# Shaping a nanobody against a bacterial cold-shock domain

The target is a bacterial protein containing a cold-shock domain (CSD), a small fold known for binding single-stranded nucleic acids. The site is a face of beta strands with exposed phenylalanines, bordered by charged loops.

Target sequence: MRENGTIKFFNHDRGFGFITPENGSKDVFVHITAFEQAGIGTPVEGAKISFVAEDDRRGRGKQAAQLELL

Starting nanobody (VHH): QLQLVESGGGLVQAGGSMRLSCAASGFDFDDLMGWHRQAPGKQRELVAKIYDGTITYDDSVKGRFTISRDNTKNTVYLQMNSLKVEDTAVYYCAASKISGFTLDTYWGQGTQVTVSS

The two are predicted to dock like this:
């Protein structure tokens, strides 16, 4: 299921951040590789973004994938 | 054990200044911290946040408010200058802890700021 959200913050040194979904659900983890795979460049705090929340293979929770800038 | 305690609020005349403090027990210096406010009849809104040296301000307060952090006291400040009546609100300190893929946000009890004309 595709969701919209806003980049809350991004830690460039450690390569991760969090997205706040518009629907009010919990913030979603995003790794820098998701941005690389989407080809959309360095994350900017406050940017509007579309994503799919996918389960982590190790069961650590959901993370954002299939990113598109809005 | 995790605790956020705001102080420094009160009554101030328009054009005046005020400094809010937030004592943050159990949080690390690299946690996301910030200030939000809620005016009567409105939703709580971000005022300022600080994460790993990066600071973000709401457009309505840029140039007037300054967020800062004292790592030695585990305290976050909000210096508010050139206050306007529309700055009247309850101000909440917020801090978020990162654990794995989870971001948990904690809130203080709030401190009232009233700006009179």
């Amino acid at each position: 299921m595709r969701e919209n959200g806003t980049i809350k913050f991004f830690n460039h040194d450690r390569g991760f951040g969090f997205i706040t979904p518009e629907n009010g659900s919990k913030d979603v983890f995003v790794h820098i590789t998701a941005f690389e795979q989407a080809g959309i460049g360095t994350p900017v705090e406050g940017a509007k973004i579309s994503f799919v929340a996918e389960d982590d293979r190790r069961g650590r929770g959901k993370q954002a994938a299939q990113l598109e800038l809005l | 054990q995790l605790q956020l305690v705001e102080s420094g609020g009160g009554l101030v005349q328009a054009g005046g200044s005020m400094r809010l403090s937030c004592a943050a027990s159990g949080f690390d210096f690299d946690d996301l911290m910030g200030w939000h406010r809620q005016a009567p009849g409105k939703q709580r809104e971000l005022v300022a946040k600080i994460y790993d040296g990066t600071i973000t301000y709401d457009d309505s307060v840029k140039g007037r408010f300054t967020i800062s952090r004292d790592n030695t006291k585990n305290t976050v400040y909000l210096q508010m200058n050139s206050l306007k009546v529309e700055d009247t609100a309850v101000y909440y300190c917020a801090a978020s802890k990162i654990s794995g893929f989870t971001l948990d946000t904690y809130w203080g009890q709030g401190t009232q700021v009233t700006v009179s004309s």

The structures and outcomes here come from computation rather than measurement, so they are plausible but untested predictions. Residues are numbered sequentially along each chain, without an antibody numbering scheme.

At the start, the binder's CDR3 loop lays Ile98, Phe101 and Leu103 across the target's aromatic rings. Leu32 in CDR1 and Tyr51 in CDR2 both meet target Phe9. Each design is made from the best design so far and compared with it.

## S96W, I98Y and T102M

Combining S96W, I98Y and T102M in CDR3 is predicted to impair binding. Ile98 originally rests against target Phe9, Phe16 and Phe18, while Ser96 and Thr102 only graze the surface. All three replacements are larger and may crowd the loop, but the model cannot place this variant reliably.

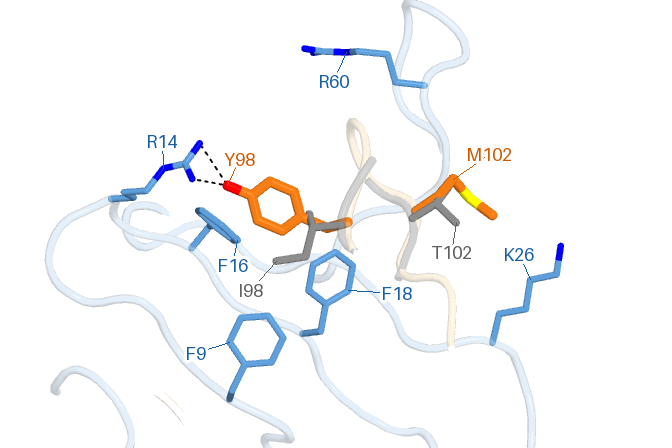
I98Y and T102M near target Phe9, Phe16, Phe18 and Lys26, with old side chains in gray, new ones in orange and target residues in blue. Only one of the repeated predictions is pictured each time, with dashes for its possible hydrogen bonds; the description keeps to bonds found in a majority of the models.

## Y51F, T54R and L103M

Predicted affinity falls with Y51F and T54R in CDR2 and L103M in CDR3. Beforehand, Tyr51 hydrogen-bonds to target Asn11, Thr54 brushes target Glu45, and Leu103 lies on the aromatic face. An arginine might be expected to suit a nearby glutamate, but no dependable binding arrangement emerges to show which substitution is responsible.

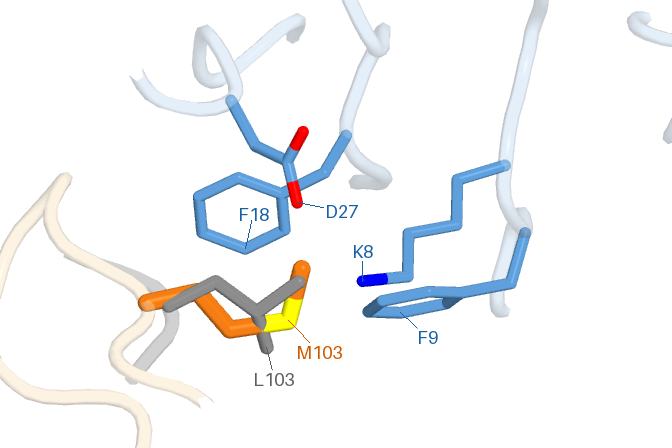
L103M beside target Lys8, Phe9, Phe18 and Asp27.

## T56K, S96W and G100W

The predicted effect of T56K, S96W and G100W is negative. The binder gives up Thr56, a CDR2 hydrogen-bond partner for target Glu45, and takes on two bulky rings where small CDR3 residues skimmed target Lys8 and Phe29. Crowding is plausible, although the new contacts are uncertain.

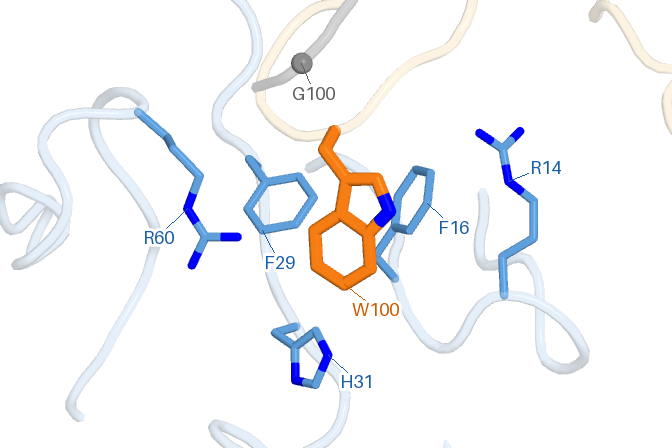
G100W with target Phe16, Phe29, His31 and Arg60.

## T56K, I98L and F101I

A design carrying T56K, I98L and F101I is predicted to bind far more weakly. Binder Phe101 normally nestles among target Phe29, Asp56, Arg60, Gly61 and Gln63. Isoleucine, which branches close to the backbone, may fill that pocket poorly. Without a trustworthy pose, its effect cannot be separated from those of the other substitutions.

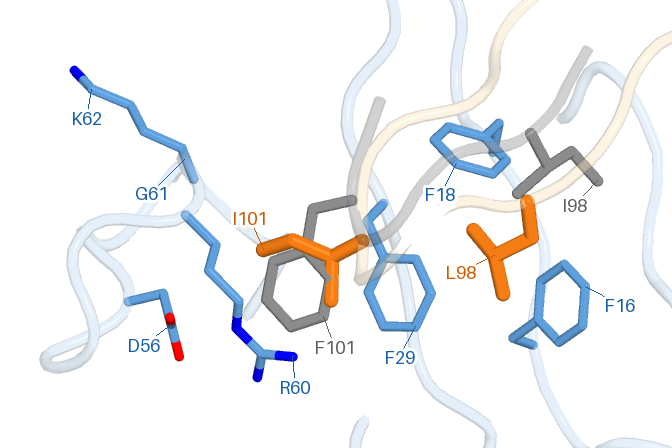
F101I and I98L among target Phe16, Phe18, Phe29 and Arg60.

## Y51F, D52E and F101P

Together, Y51F, D52E and F101P are expected to reduce affinity sharply. D52E retains a negative charge at a CDR2 position close to target Asp13. Proline removes the binder's Phe101 ring and constrains the CDR3 backbone, making it a likely contributor, though the model finds no convincing complex.

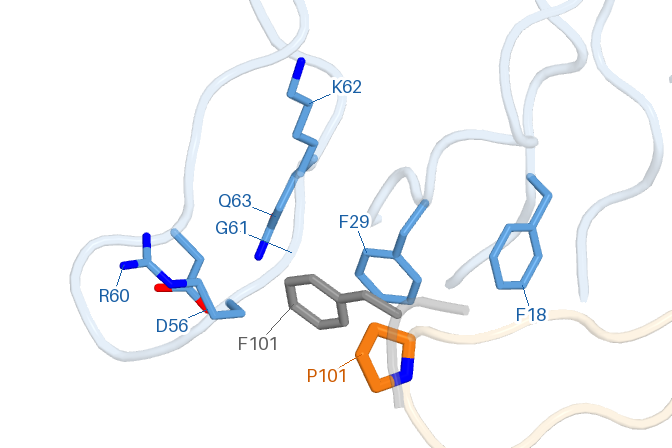
F101P with target Phe29, Asp56, Arg60 and Gln63.

## D52S, F101L and T105S

Predicted affinity is essentially unchanged by D52S, F101L and T105S. Leu101 keeps most of the ring's neighbors but loses target Gln63, and neither serine makes a lasting contact. Removing the binder's negative charge near target Asp13 may offset poorer filling of the pocket. The starting sequence remains the best design so far.

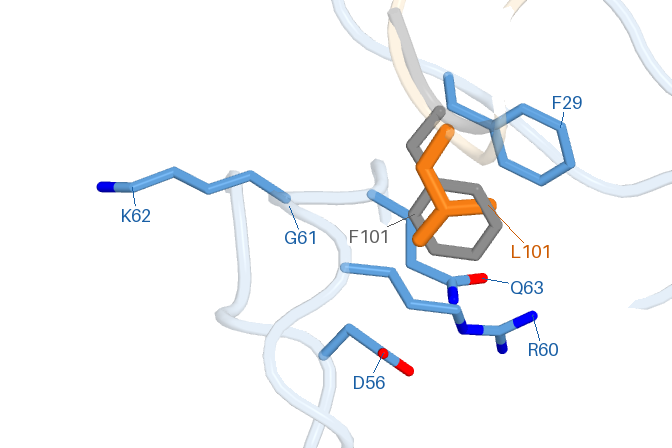
F101L among target Phe29, Asp56, Arg60, Gly61 and Gln63.

## Y51F, S96G and T102I

Predicted affinity rises with Y51F, S96G and T102I, and all three are carried forward. Phe51 loses the tyrosine's hydrogen bond to target Asn11 but stays against that residue and target Phe9, while also reaching target Phe16. This aromatic neighborhood plausibly suits a plain ring. Gly96 has no persistent contact, and Ile102 lightly extends toward target Arg60 and Gly61.

Elsewhere, binder Phe101 gains a hydrogen bond between its backbone and that of target Arg60, and binder Asp52 bonds to target Asn11. Binder Ile98 and Leu103 slip away from target Phe9. Y51F also appeared in two unfavorable designs, so the credit belongs to this combination.

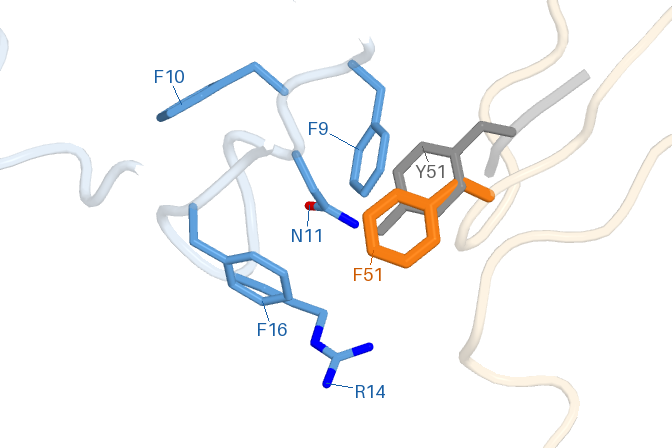
Y51F beside target Phe9, Asn11 and Phe16.

## D30E, T56S and L103M

The substitutions D30E, T56S and L103M are predicted to improve binding, giving a new best design so far. Met103 keeps leucine's contacts with target Lys8, Phe18 and Asp27 and recovers Phe9, perhaps because its flexible chain reaches farther across the rings. Ser56 preserves the hydrogen bond to target Glu45, while Glu30 in CDR1, like the aspartate, only skims target Arg14.

CDR2 also adjusts. Phe51 now leans on target Arg14, and both its backbone and binder Thr54 hydrogen-bond to target Asn11, replacing Asp52 in that role. Binder Ile98 loses its contact with target Phe16.

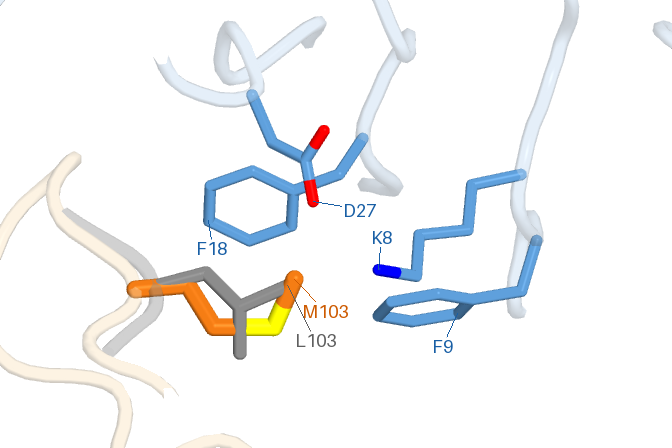
L103M with target Lys8, Phe9, Phe18 and Asp27.

## T54A, I102V and M103L

With T54A, I102V and M103L, the nanobody is predicted to bind more weakly. Ala54 lacks the hydroxyl that bonded to target Asn11, the shorter Val102 only grazes target Gly61, and Leu103 again misses target Phe9. Binder Phe51 also loses its backbone bond and its contact with target Arg14. The earlier contacts of binder Asp52 and Ile98 return, but apparently do not compensate.

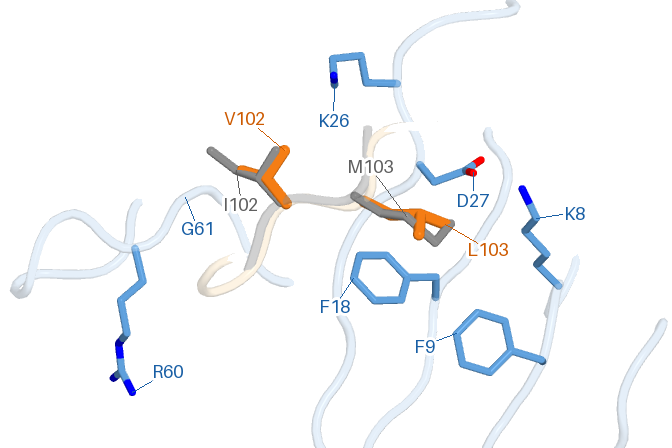
M103L and I102V near target Phe9, Phe18, Asp27 and Gly61.

## E30R, S56T and F101L

Introducing E30R, S56T and F101L has a negative predicted effect. Leu101 still meets target Phe29, Asp56 and Gly61, but loses Gln63 and Arg60, including the backbone hydrogen bond. Binder Thr56 maintains the bond to target Glu45, and Arg30 drops a faint contact with the similarly charged target Arg14. The less complete fit at position 101 seems the likeliest cause.

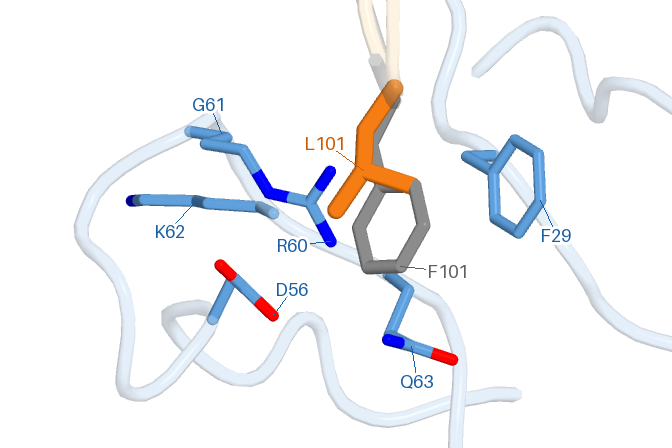
F101L beside target Phe29, Arg60, Gly61 and Gln63.

## E30S, G53T and K97R

E30S, G53T and K97R are together expected to reduce affinity. Ser30 loses a glancing contact with target Arg14, and Thr53 in CDR2 brushes target Asp13 where glycine brushed Asn11. CDR3 position 97 has no stable partner either way. Binder Ile98 even regains target Phe16, so the contacts do not explain this result.

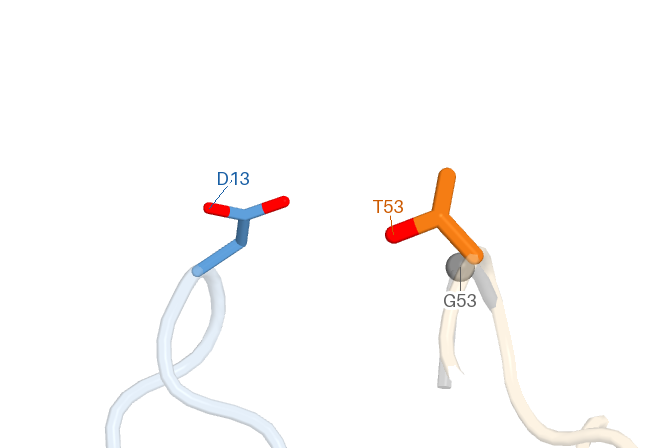
G53T next to target Asp13.

## L32G, T54S and G100V

Predicted affinity falls steeply with L32G, T54S and G100V. Gly32 removes a side chain that covered target Phe9, whereas Ser54 retains a hydroxyl that could bond to target Asn11. Val100 adds bulk close to target Phe29 and Arg60. Lost packing and a strained CDR3 are possible causes, but the variant's placement is unresolved.

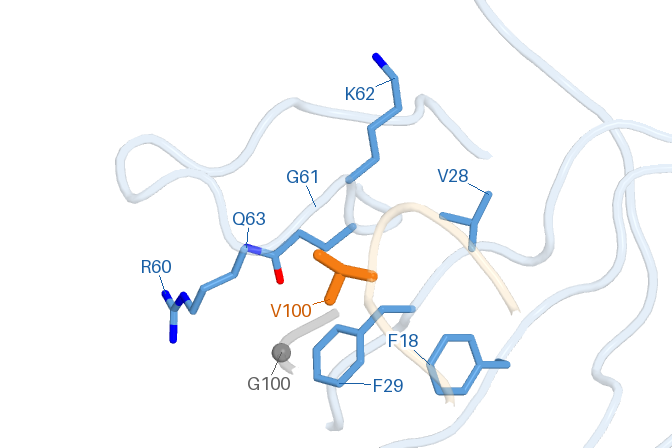
G100V laid onto the earlier design's pose, near target Phe18, Phe29 and Arg60.

## F101P, I102T and M103L

The adjacent substitutions F101P, I102T and M103L are predicted to impair binding severely. This stretch of CDR3 had spanned the target from the Arg60 loop to Phe9 and Phe18. No reliable pose remains. Both designs containing Pro101 fare very poorly, suggesting that proline cannot stand in for the ring, although neither isolates it.

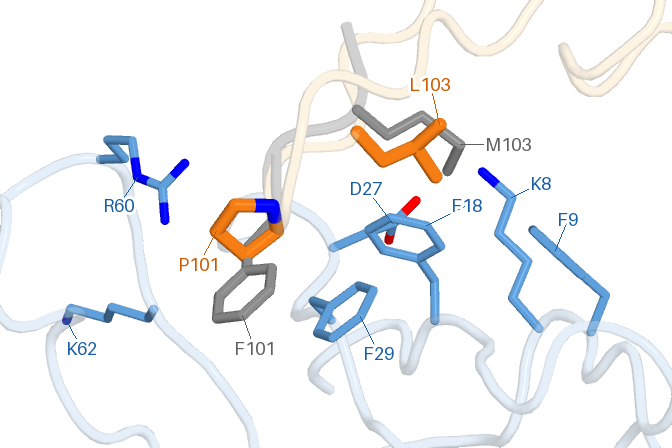
F101P and M103L with target Phe9, Phe18, Phe29 and Arg60.

## T54S, I98N and G100R

For T54S, I98N and G100R, the predicted effect is strongly negative. Asn98 puts a polar amide where isoleucine lay against target Phe18, and Arg100 brings bulk and positive charge near target Arg60. Either could be costly, as could altering Thr54, the partner of target Asn11. The modelled complex is too uncertain to decide.

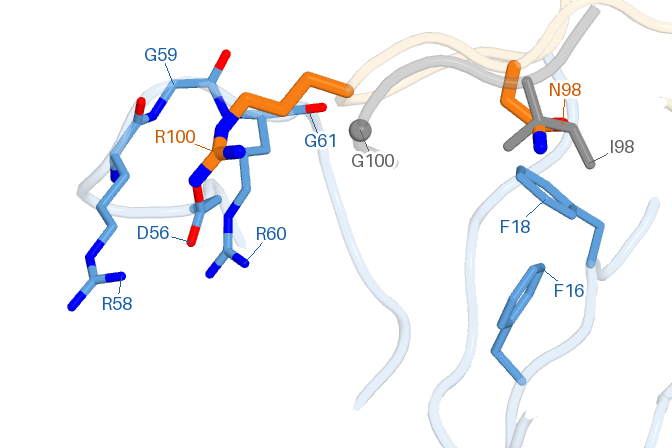
I98N and G100R laid onto the earlier design's pose, near target Phe16, Phe18, Arg58 and Arg60.

## I98V, G100K and F101L

The design with I98V, G100K and F101L is predicted to bind much more weakly. It shrinks the hydrophobic side chains facing target Phe18 and Phe29 and adds positive charge near target Arg60. Its new contacts cannot be established. Every replacement of binder Gly100 has accompanied a loss, hinting that the loop needs glycine's size or flexibility.

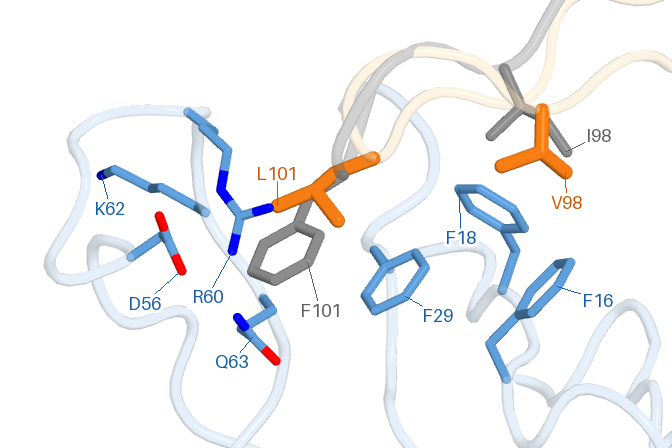
F101L and I98V among target Phe16, Phe18, Phe29 and Gln63.

## D28T, F29G and D52Y

D28T and F29G in CDR1, joined by D52Y in CDR2, are expected to enhance affinity and are kept. Asp52 had only grazed target Asn11 and Arg14, whereas Tyr52 settles against Arg14. Aromatic rings pair well with arginine's flat, charged group, which may explain the gain. Binder Thr28 and Gly29 make no sustained contact, though they could contribute through loop shape.

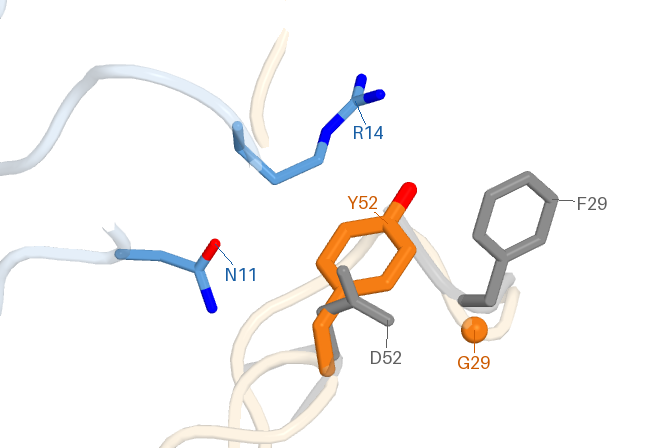
D52Y and F29G near target Asn11 and Arg14.

## Y52E, T54K and F101M

Making Y52E, T54K and F101M causes a large fall in predicted affinity. Glu52 trades ring packing for a salt bridge with target Arg14 and a hydrogen bond to target Asn11. However, Asn11 loses its bonds to binder position 54 and the Phe51 backbone. Met101 retains target Phe29, Lys62 and Gln63 but lets go of Asp56, Arg60 and Gly61, along with the backbone bond. The new charge pair apparently cannot repay these losses.

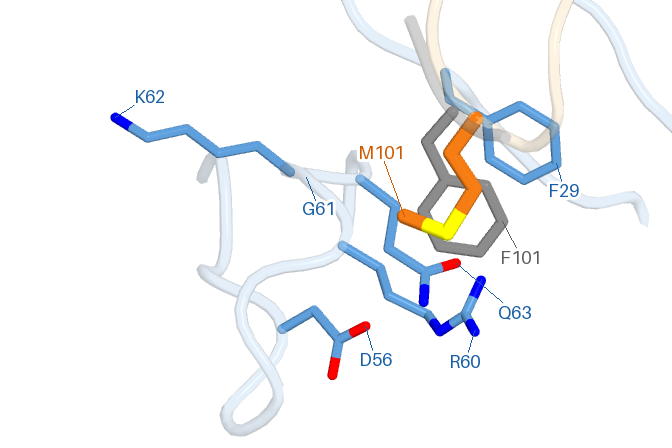
F101M with target Phe29, Asp56, Arg60, Lys62 and Gln63.

## The final design

The overall best design carries D28T, F29G, D30E, Y51F, D52Y, T56S, S96G, T102I and L103M. It is predicted to bind far more tightly than the starting nanobody, with moderate confidence in the modelled interface.

Final sequence: QLQLVESGGGLVQAGGSMRLSCAASGFTGEDLMGWHRQAPGKQRELVAKIFYGTISYDDSVKGRFTISRDNTKNTVYLQMNSLKVEDTAVYYCAAGKISGFIMDTYWGQGTQVTVSS

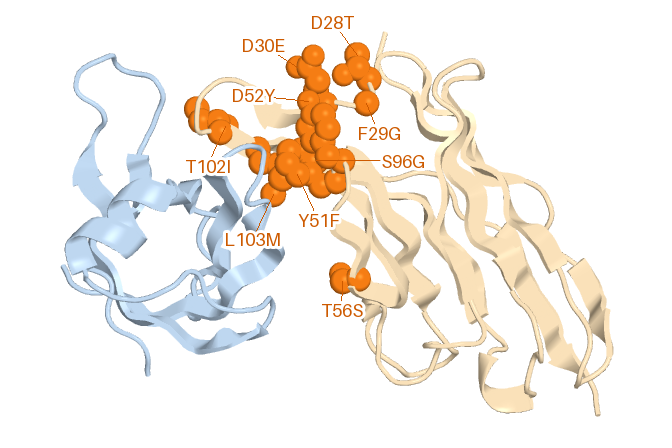
The final complex, with the target in pale blue, the binder in pale orange and side chains that differ from the start as orange spheres.

## What this target wants from a binder

The predictions favor a hydrophobic CDR3 fitted to the target's aromatic face. Binder Phe101 fills the pocket between target Phe29 and the Arg60 loop, Met103 spans target Phe9 and Phe18, and Ile98 and Ile102 cover target Phe18 and Gly61, respectively. From the other loops, Leu32 and Phe51 meet target Phe9, while Phe51 and Tyr52 offer rings to target Arg14.

Around this core, the predictions favor small hydroxyl side chains at binder positions 54 and 56, bonding to target Asn11 and Glu45. Binder Lys49 and Asp104 add salt bridges to target Glu45 and Lys26.

Because substitutions always come in groups, the warnings are inferences. The predictions argue against replacing binder Ile98 or Gly100, putting tryptophan at 96, or placing long positive side chains at 54 or 56. At 101, leucine is tolerated in one combination, but no design lacking the phenylalanine is predicted to improve binding.